# Mutating a minibinder against molybdopterin-guanine dinucleotide biosynthesis protein B

The target is molybdopterin-guanine dinucleotide biosynthesis protein B from Thiohalophilus sp.

Target sequence: MIEAPCPLLGFVGYSGSGKTTLLTQLIALLRERGYQLGVIKHAHHQFDIDYPGKDSYELRHAGASQMLVASQNRWALITETPLQNHDPQLEELIPKLDCDGLDLILVEGFKHAAYTKLEVYRDVVSHSPLYVDDPQIIALITELPTDIDAGLSLLDINNPPAIADFVEAFIQQNRG

Starting minibinder: MREELRIEFYDPATRRSQPVVVPVGEEVTATYERGREFTYLYRNDRLYISVNGRPWISFPAKAR

The two are predicted to dock like this:
Amino acid sequence: MIEAPCPLLGFVGYSGSGKTTLLTQLIALLRERGYQLGVIKHAHHQFDIDYPGKDSYELRHAGASQMLVASQNRWALITETPLQNHDPQLEELIPKLDCDGLDLILVEGFKHAAYTKLEVYRDVVSHSPLYVDDPQIIALITELPTDIDAGLSLLDINNPPAIADFVEAFIQQNRG
Amino acid sequence: MREELRIEFYDPATRRSQPVVVPVGEEVTATYERGREFTYLYRNDRLYISVNGRPWISFPAKAR
């Protein structure tokens, strides 16, 4: 099991299952309840978070290995890893968050990592659900009612407040 | 013989924790500052939780 300084909960599922949409809704609900949240997302392809013409973009593409941009309201650090040539490991990313003051780290992806996960599943996906082969998936988020007999908690993807209640209970039971 | 689970509930709005004692087989309800209602049931080494009357969810639990 991956260790983290605060509760760690993943959201996994096949492409098109609705993970990002659901996470956006859940973050808003949990923040409204007063929880402080960190988020880690597994991006499977190259990505940029800025655009050509932005000062940050131009400085990074001129060769900066690290770029820190800050204002009174936020800051961001971009670290280039041009020679890595492998996916990052979740356990390497957790320490990059300042976990003091976080009540939960939400993870989108890293489906093969050894940590507690919820599966977002839609019946129209052509693959079998991930929970069949992963005992670290503790609940299935899908359209209800369903014919799936998972032996797990079933959560309705169309009822984000109920899913937020489940996540809140998880935070409470996993606080250290 | 004592058969109970002792847990703490953290209220993120106040940043305070409250003790909750859940005797085996008994439903215990706690209501916190923002009106969050948690009902607990402990049996068979599992803690069952219902939040605001929603269906039960459960986690493994051991007495401390």

All structures and binding outcomes here are computed, and none has been measured.

## 1. p.Ile49Leu

The p.Ile49Leu mutation leaves the binder's predicted hold on the target about as it was. Ile49, on the binder's fifth strand, lies against target helix residues Ala169 and Gln173. Leucine, equally hydrophobic but branched differently, keeps only Ala169, which suggests that the Gln173 contact is dispensable here. The starting design remains the reference, meaning the best design so far.

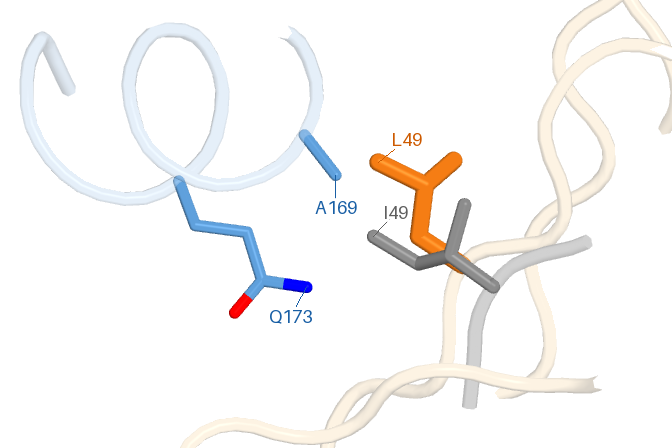
The p.Ile49Leu site beside target Ala169 and Gln173, with the old side chain gray, the new one orange and target residues blue. The close-ups each come from a single predicted structure, whose polar contacts are dashed; only those that persist from model to model count as bonds in the text.

## 2. p.Phe9Met/p.Ile49Val/p.Ile57Thr

Together, p.Phe9Met/p.Ile49Val/p.Ile57Thr are predicted to be a wash. On the first strand, Met9 only grazes target Gln172, where phenylalanine packs properly. Val49 keeps target Ala169 but loses Gln173, and Thr57, on the sixth strand, still rests on target Phe166. Smaller side chains seem tolerable at these positions, though opposing effects could cancel. The reference is unchanged.

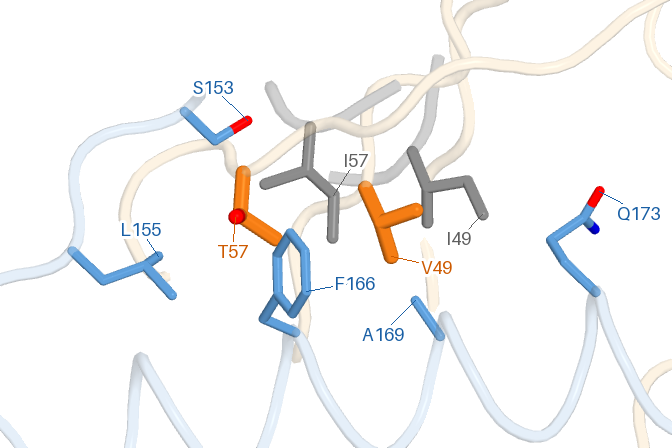
The p.Ile57Thr and p.Ile49Val sites, with target residues including Phe166, Ala169 and Gln173.

## 3. p.Glu8Asp

If the binder undergoes p.Glu8Asp, the complex is expected to form about as readily. Both acids make only glancing contact with target Gln172 from the first strand, so shortening the side chain probably has little to disturb. Binder Ile57 picks up target Ala169 without evident benefit. Glu8 stays.

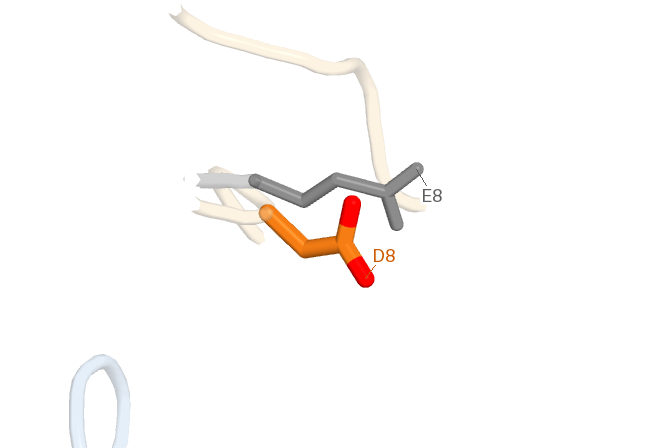
The p.Glu8Asp site, with no target residue close enough to be drawn.

## 4. p.Ile7Thr

The p.Ile7Thr variant's predicted affinity increases. Ile7, on the first strand, just brushes target Gln173, and threonine has no lasting target contact, so the contacts do not explain the gain. Threonine does keep the beta branching that suits a strand while being more polar. This variant becomes the reference.

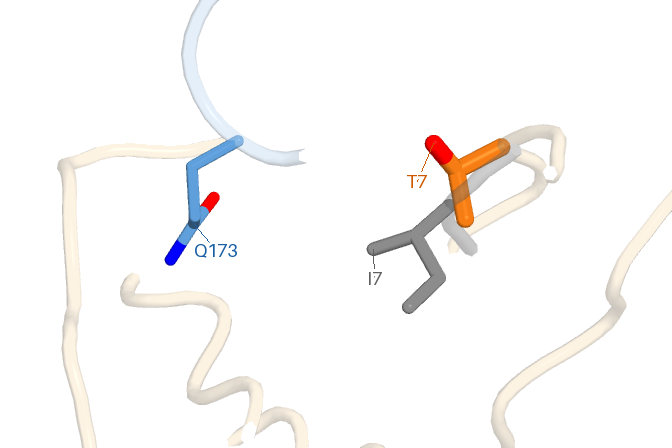
The p.Ile7Thr site near target Gln173.

## 5. p.Glu8Leu

When p.Glu8Leu is introduced into the reference, predicted binding declines. Leucine exchanges the acid's faint contact with target Gln172 for packing against Gly176, the target's last residue. A terminal glycine offers little hydrophobic surface, but the contacts give no clear cause for the decline. The mutation is not adopted here.

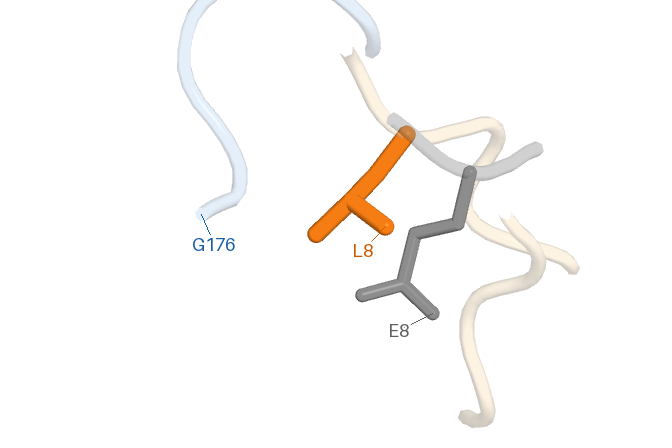
The p.Glu8Leu site beside target Gly176.

## 6. p.Arg36Tyr

Compared with the reference, the binder carrying p.Arg36Tyr shows a loss of predicted affinity. Arg36, on the fourth strand, lies against target Arg33 and Glu168 and forms a salt bridge with the latter. Tyrosine would remove the like-charge pairing with Arg33, but it cannot make that bridge, which may matter more. Its placement on the target is too uncertain to read new contacts from. Arg36 stays.

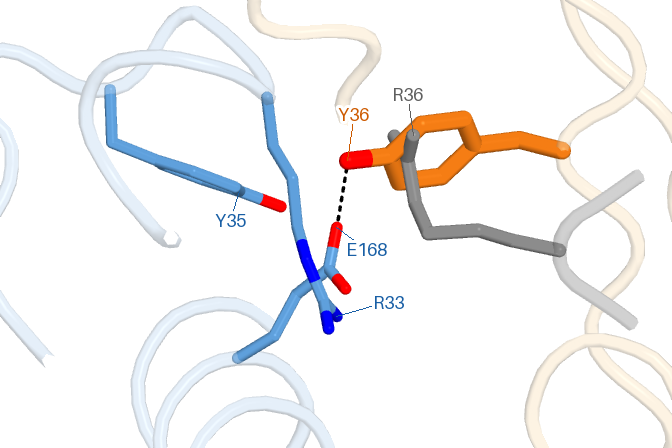
The p.Arg36Tyr site with target Arg33, Tyr35 and Glu168.

## 7. p.Arg15Asn

The p.Arg15Asn mutation loosens the modelled hold on the target. From the second strand, Arg15 forms a salt bridge with target Asp103 and a hydrogen bond to the backbone of target Gly34. Asparagine is short and neutral, so lost reach and charge are plausible causes, although this variant has no reliable bound structure to check. Arg15 is retained.

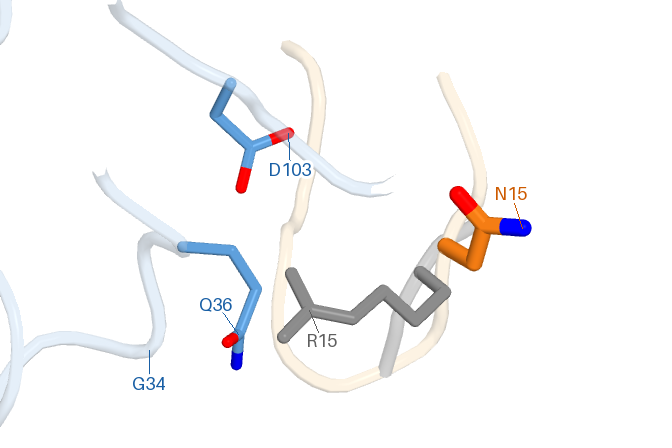
The p.Arg15Asn site with target Gly34, Gln36 and Asp103.

## 8. p.Ser58Ala

The p.Ser58Ala mutation is predicted to be an improvement. Ser58, on the sixth strand, hardly meets target Gln173, and alanine makes no persistent contact. Elsewhere, binder Arg64 gains hydrogen bonds to the target backbone at Gln173 and Arg175, and binder Arg34 gains one at Glu32, while Ile49 loses target Ala169. The benefit may therefore come indirectly, from how the binder settles. Ala58 joins the reference.

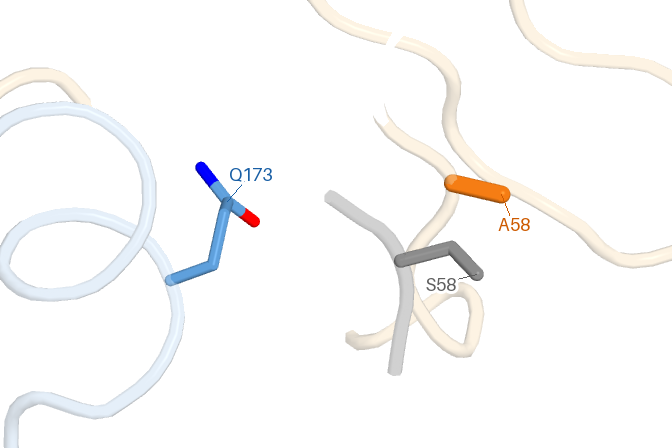
The p.Ser58Ala site near target Gln173.

## 9. p.Arg54Leu

With p.Arg54Leu, the complex is expected to form far less readily. Arg54 sits in a loop, touching target Ala162 and forming a salt bridge with target Asp165. Leucine still touches both and adds target Phe166, but it puts a hydrocarbon against a carboxylate. Binder Arg64 also loses its contacts with target Arg175. Extra packing, here and at binder Ile49, apparently cannot make up for these losses. Arg54 stays.

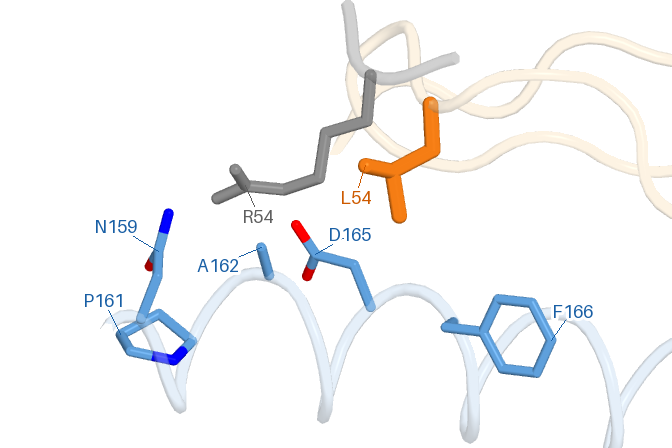
The p.Arg54Leu site with target residues including Ala162, Asp165 and Phe166.

## 10. p.Tyr10Val

The p.Tyr10Val variant's computed affinity increases. On the first strand, Tyr10 hydrogen bonds to target Asp103 and packs against Asp103 and Arg175. Valine gives up Asp103 but keeps the Arg175 packing and the backbone hydrogen bond to target Gln172. Binder Arg36 also loses some packing. Valine is a good strand former, but these contacts do not account for the gain. Val10 enters the reference.

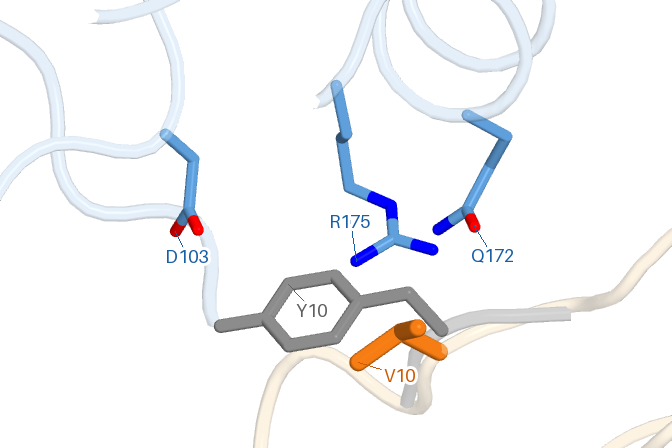
The p.Tyr10Val site with target Asp103, Gln172 and Arg175.

## 11. p.Glu8Leu/p.Val10Tyr/p.Lys62Arg

When p.Glu8Leu/p.Val10Tyr/p.Lys62Arg are introduced, predicted binding improves. Leu8 trades the salt bridge that Glu8 now makes with target Arg175 for packing on Gly176. The restored Tyr10 hydrogen bonds to target Asp103 and Arg175 and packs against both, plus Ile171. In the binder's terminal loop, Lys62 only skims target Arg175, whereas Arg62 hydrogen bonds to target Asn174 and the Gln173 backbone. Binder Tyr40 also gains a hydrogen bond to target Gln172.

Leu8 and Tyr10 each fared worse than the alternative in earlier backgrounds, which makes Arg62 a tempting explanation, but this variant cannot separate the three. All are carried forward.

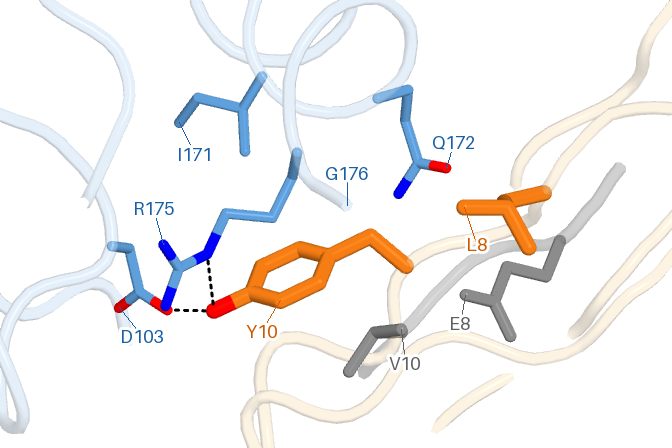
The p.Val10Tyr and p.Glu8Leu sites with target Asp103, Ile171, Gln172, Arg175 and Gly176.

## 12. p.Leu8Phe/p.Arg34Tyr/p.Leu47Asn

Against the reference, the binder carrying p.Leu8Phe/p.Arg34Tyr/p.Leu47Asn shows a large loss of predicted affinity. Phe8 meets target Gly176 as leucine does. Loop residue 34 goes from a marginal contact with target Gly34 to none, and Asn47, on the fifth strand, gains a hydrogen bond to target Gln173. Nothing in these contacts explains so large a drop, and no single mutation can be blamed. All three are discarded.

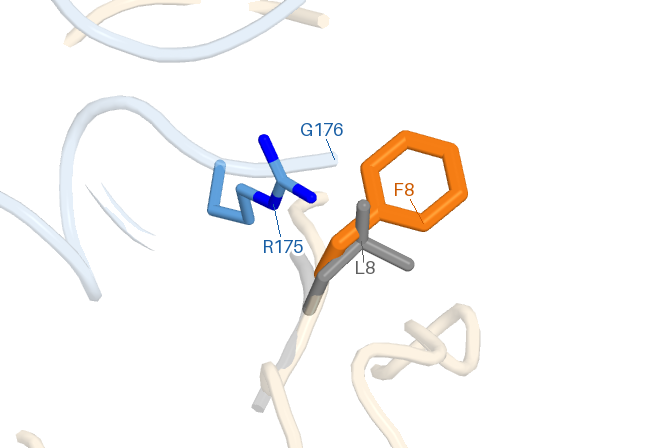
The p.Leu8Phe site with target Arg175 and Gly176.

## 13. p.Leu8Met/p.Phe9Met/p.Tyr10Leu

The combination p.Leu8Met/p.Phe9Met/p.Tyr10Leu leaves the predicted hold much looser. Met8 loses target Gly176, and position 9 remains marginal. Leu10 packs on target Tyr35 and Asp103 and keeps the backbone bond to Gln172, but has no hydroxyl for Asp103 or Arg175. Binder Arg15 and Tyr40 lose contacts too. Disruption of this polar network may contribute, though the three effects are confounded. The reference stands.

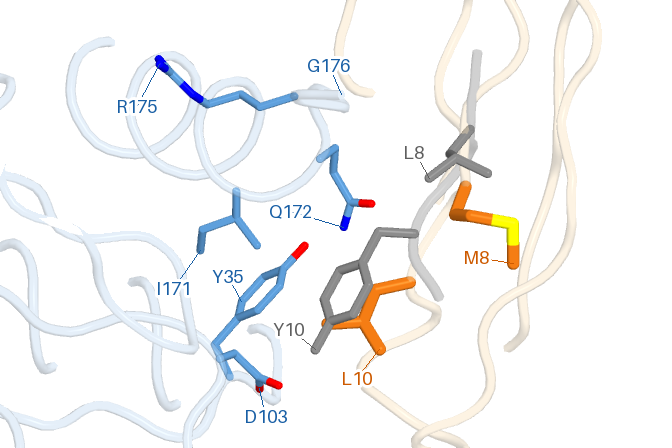
The p.Tyr10Leu and p.Leu8Met sites with target residues including Tyr35, Asp103, Arg175 and Gly176.

## 14. p.Phe59Thr

The p.Phe59Thr mutation is predicted to be a major setback. From the sixth strand, Phe59 covers target Phe166, Ala169, Phe170 and Gln173, a mostly hydrophobic helix face. Small, polar threonine only brushes target Ser153, Ala169 and Gln173, and contacts elsewhere rearrange. The ring probably anchors the binder by filling this patch. Phe59 stays.

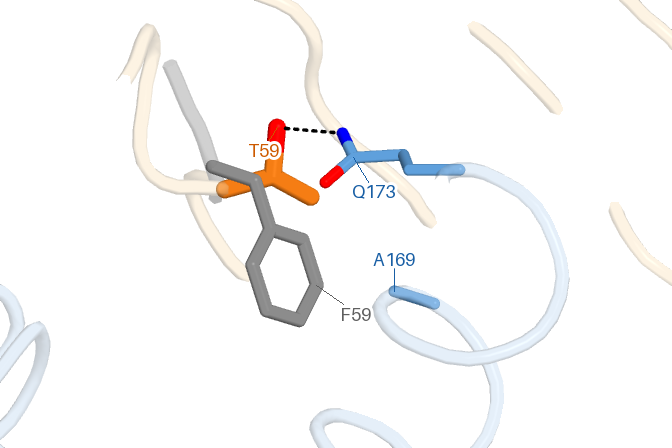
The p.Phe59Thr site with target Ala169 and Gln173, the old binder laid onto the new pose.

## 15. p.Tyr10Thr

If the binder undergoes p.Tyr10Thr, the complex is expected to form much less readily. Threonine keeps the backbone bond to target Gln172 and packing on Arg175, but loses Ile171, Asp103 and both side-chain hydrogen bonds. Binder Leu8 and Arg15 lose packing as well. Yet valine makes the same direct contacts and is favored in variant 10, so the missing ring cannot be the whole story. Threonine's polarity or the changed background may matter. Tyr10 is kept.

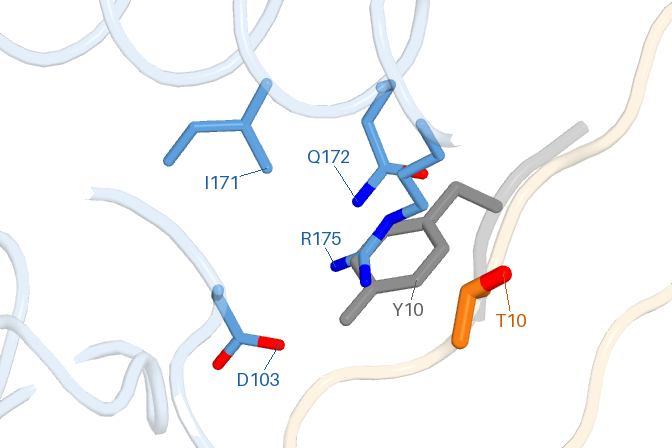
The p.Tyr10Thr site with target Asp103, Ile171, Gln172 and Arg175.

## 16. p.Ser17Thr/p.Phe59Ile/p.Arg62Tyr

The p.Ser17Thr/p.Phe59Ile/p.Arg62Tyr variant's predicted affinity decreases sharply. Position 17, on the second strand, stays peripheral. Ile59 keeps target Phe166 and Ala169 but loses Phe170 and Gln173. Tyr62 leans on Gln173 without arginine's hydrogen bonds, and binder Tyr10 loses its backbone bond to target Gln172. The reduced coverage at 59 echoes variant 14, but the blame cannot be apportioned. None is adopted.

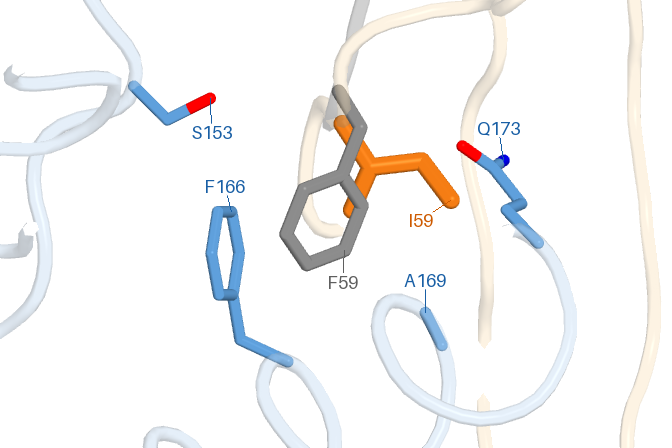
The p.Phe59Ile site with target Ser153, Phe166, Ala169 and Gln173, the old binder laid onto the new pose.

## 17. p.Arg62Ser

When p.Arg62Ser is introduced, predicted binding declines steeply. Serine makes no stable target contact, losing the hydrogen bonds to Asn174 and the Gln173 backbone. Binder Arg64 also loses its bonds to the target backbone at Gln172, Gln173 and Arg175. Exposed carbonyls at a helix end suit a long, positive hydrogen-bond donor, so Arg62 plausibly secures the binder's whole tail. It stays.

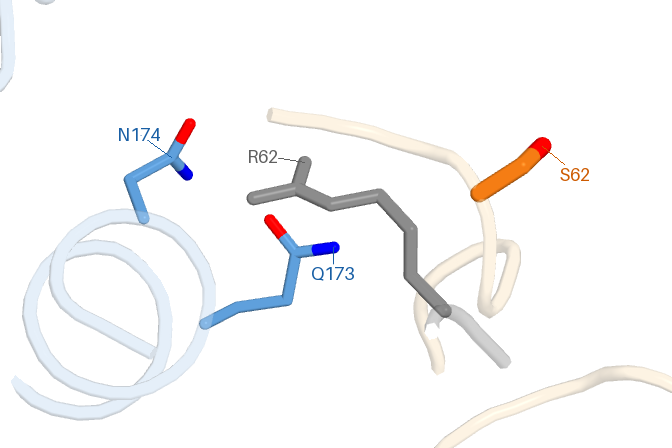
The p.Arg62Ser site with target Gln173 and Asn174.

## What this target wants from a binder

The best design is variant 11, which differs from the start by p.Ile7Thr/p.Glu8Leu/p.Ser58Ala/p.Lys62Arg. Its predicted binding is far better than the starting design's, and its interface is modelled with confidence.

Final sequence: MREELRTLFYDPATRRSQPVVVPVGEEVTATYERGREFTYLYRNDRLYISVNGRPWIAFPARAR

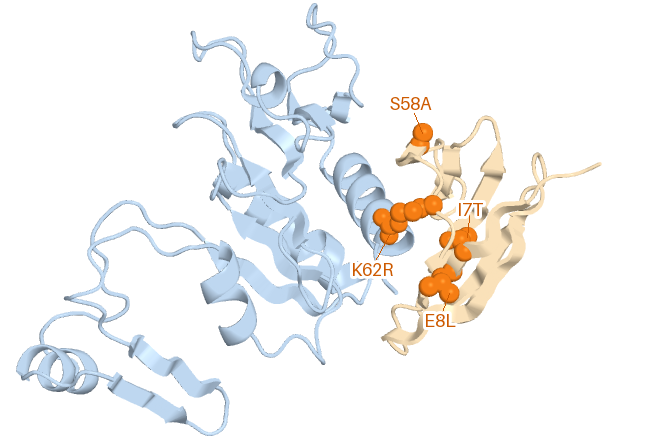
The final complex, with the target pale blue, the binder pale orange and side chains that differ from the start as orange spheres.

The predictions favor a binder that covers the target's C-terminal helix with a hydrophobic center and polar edges. At the center, they favor a large aromatic side chain at binder position 59 over target Phe166, Ala169 and Phe170. The flanking positions 49 and 57 appear more forgiving.

At the edges, they favor arginines: binder Arg54 for target Asp165, Arg36 for Glu168, Arg15 near Asp103, and Arg62, accompanied by Arg64, at the helix end. Binder position 10 bonds through its backbone to target Gln172, and in the final background tyrosine is preferred there, bridging target Asp103 and Arg175. Thr7 and Ala58 are favored despite making no steady contact, while Leu8 has support only in combination.

The changes to avoid, on these predictions, are shrinking Phe59, putting threonine at position 10, and replacing the arginines at 15, 36, 54 or 62 with neutral residues, even when the replacement touches more of the target.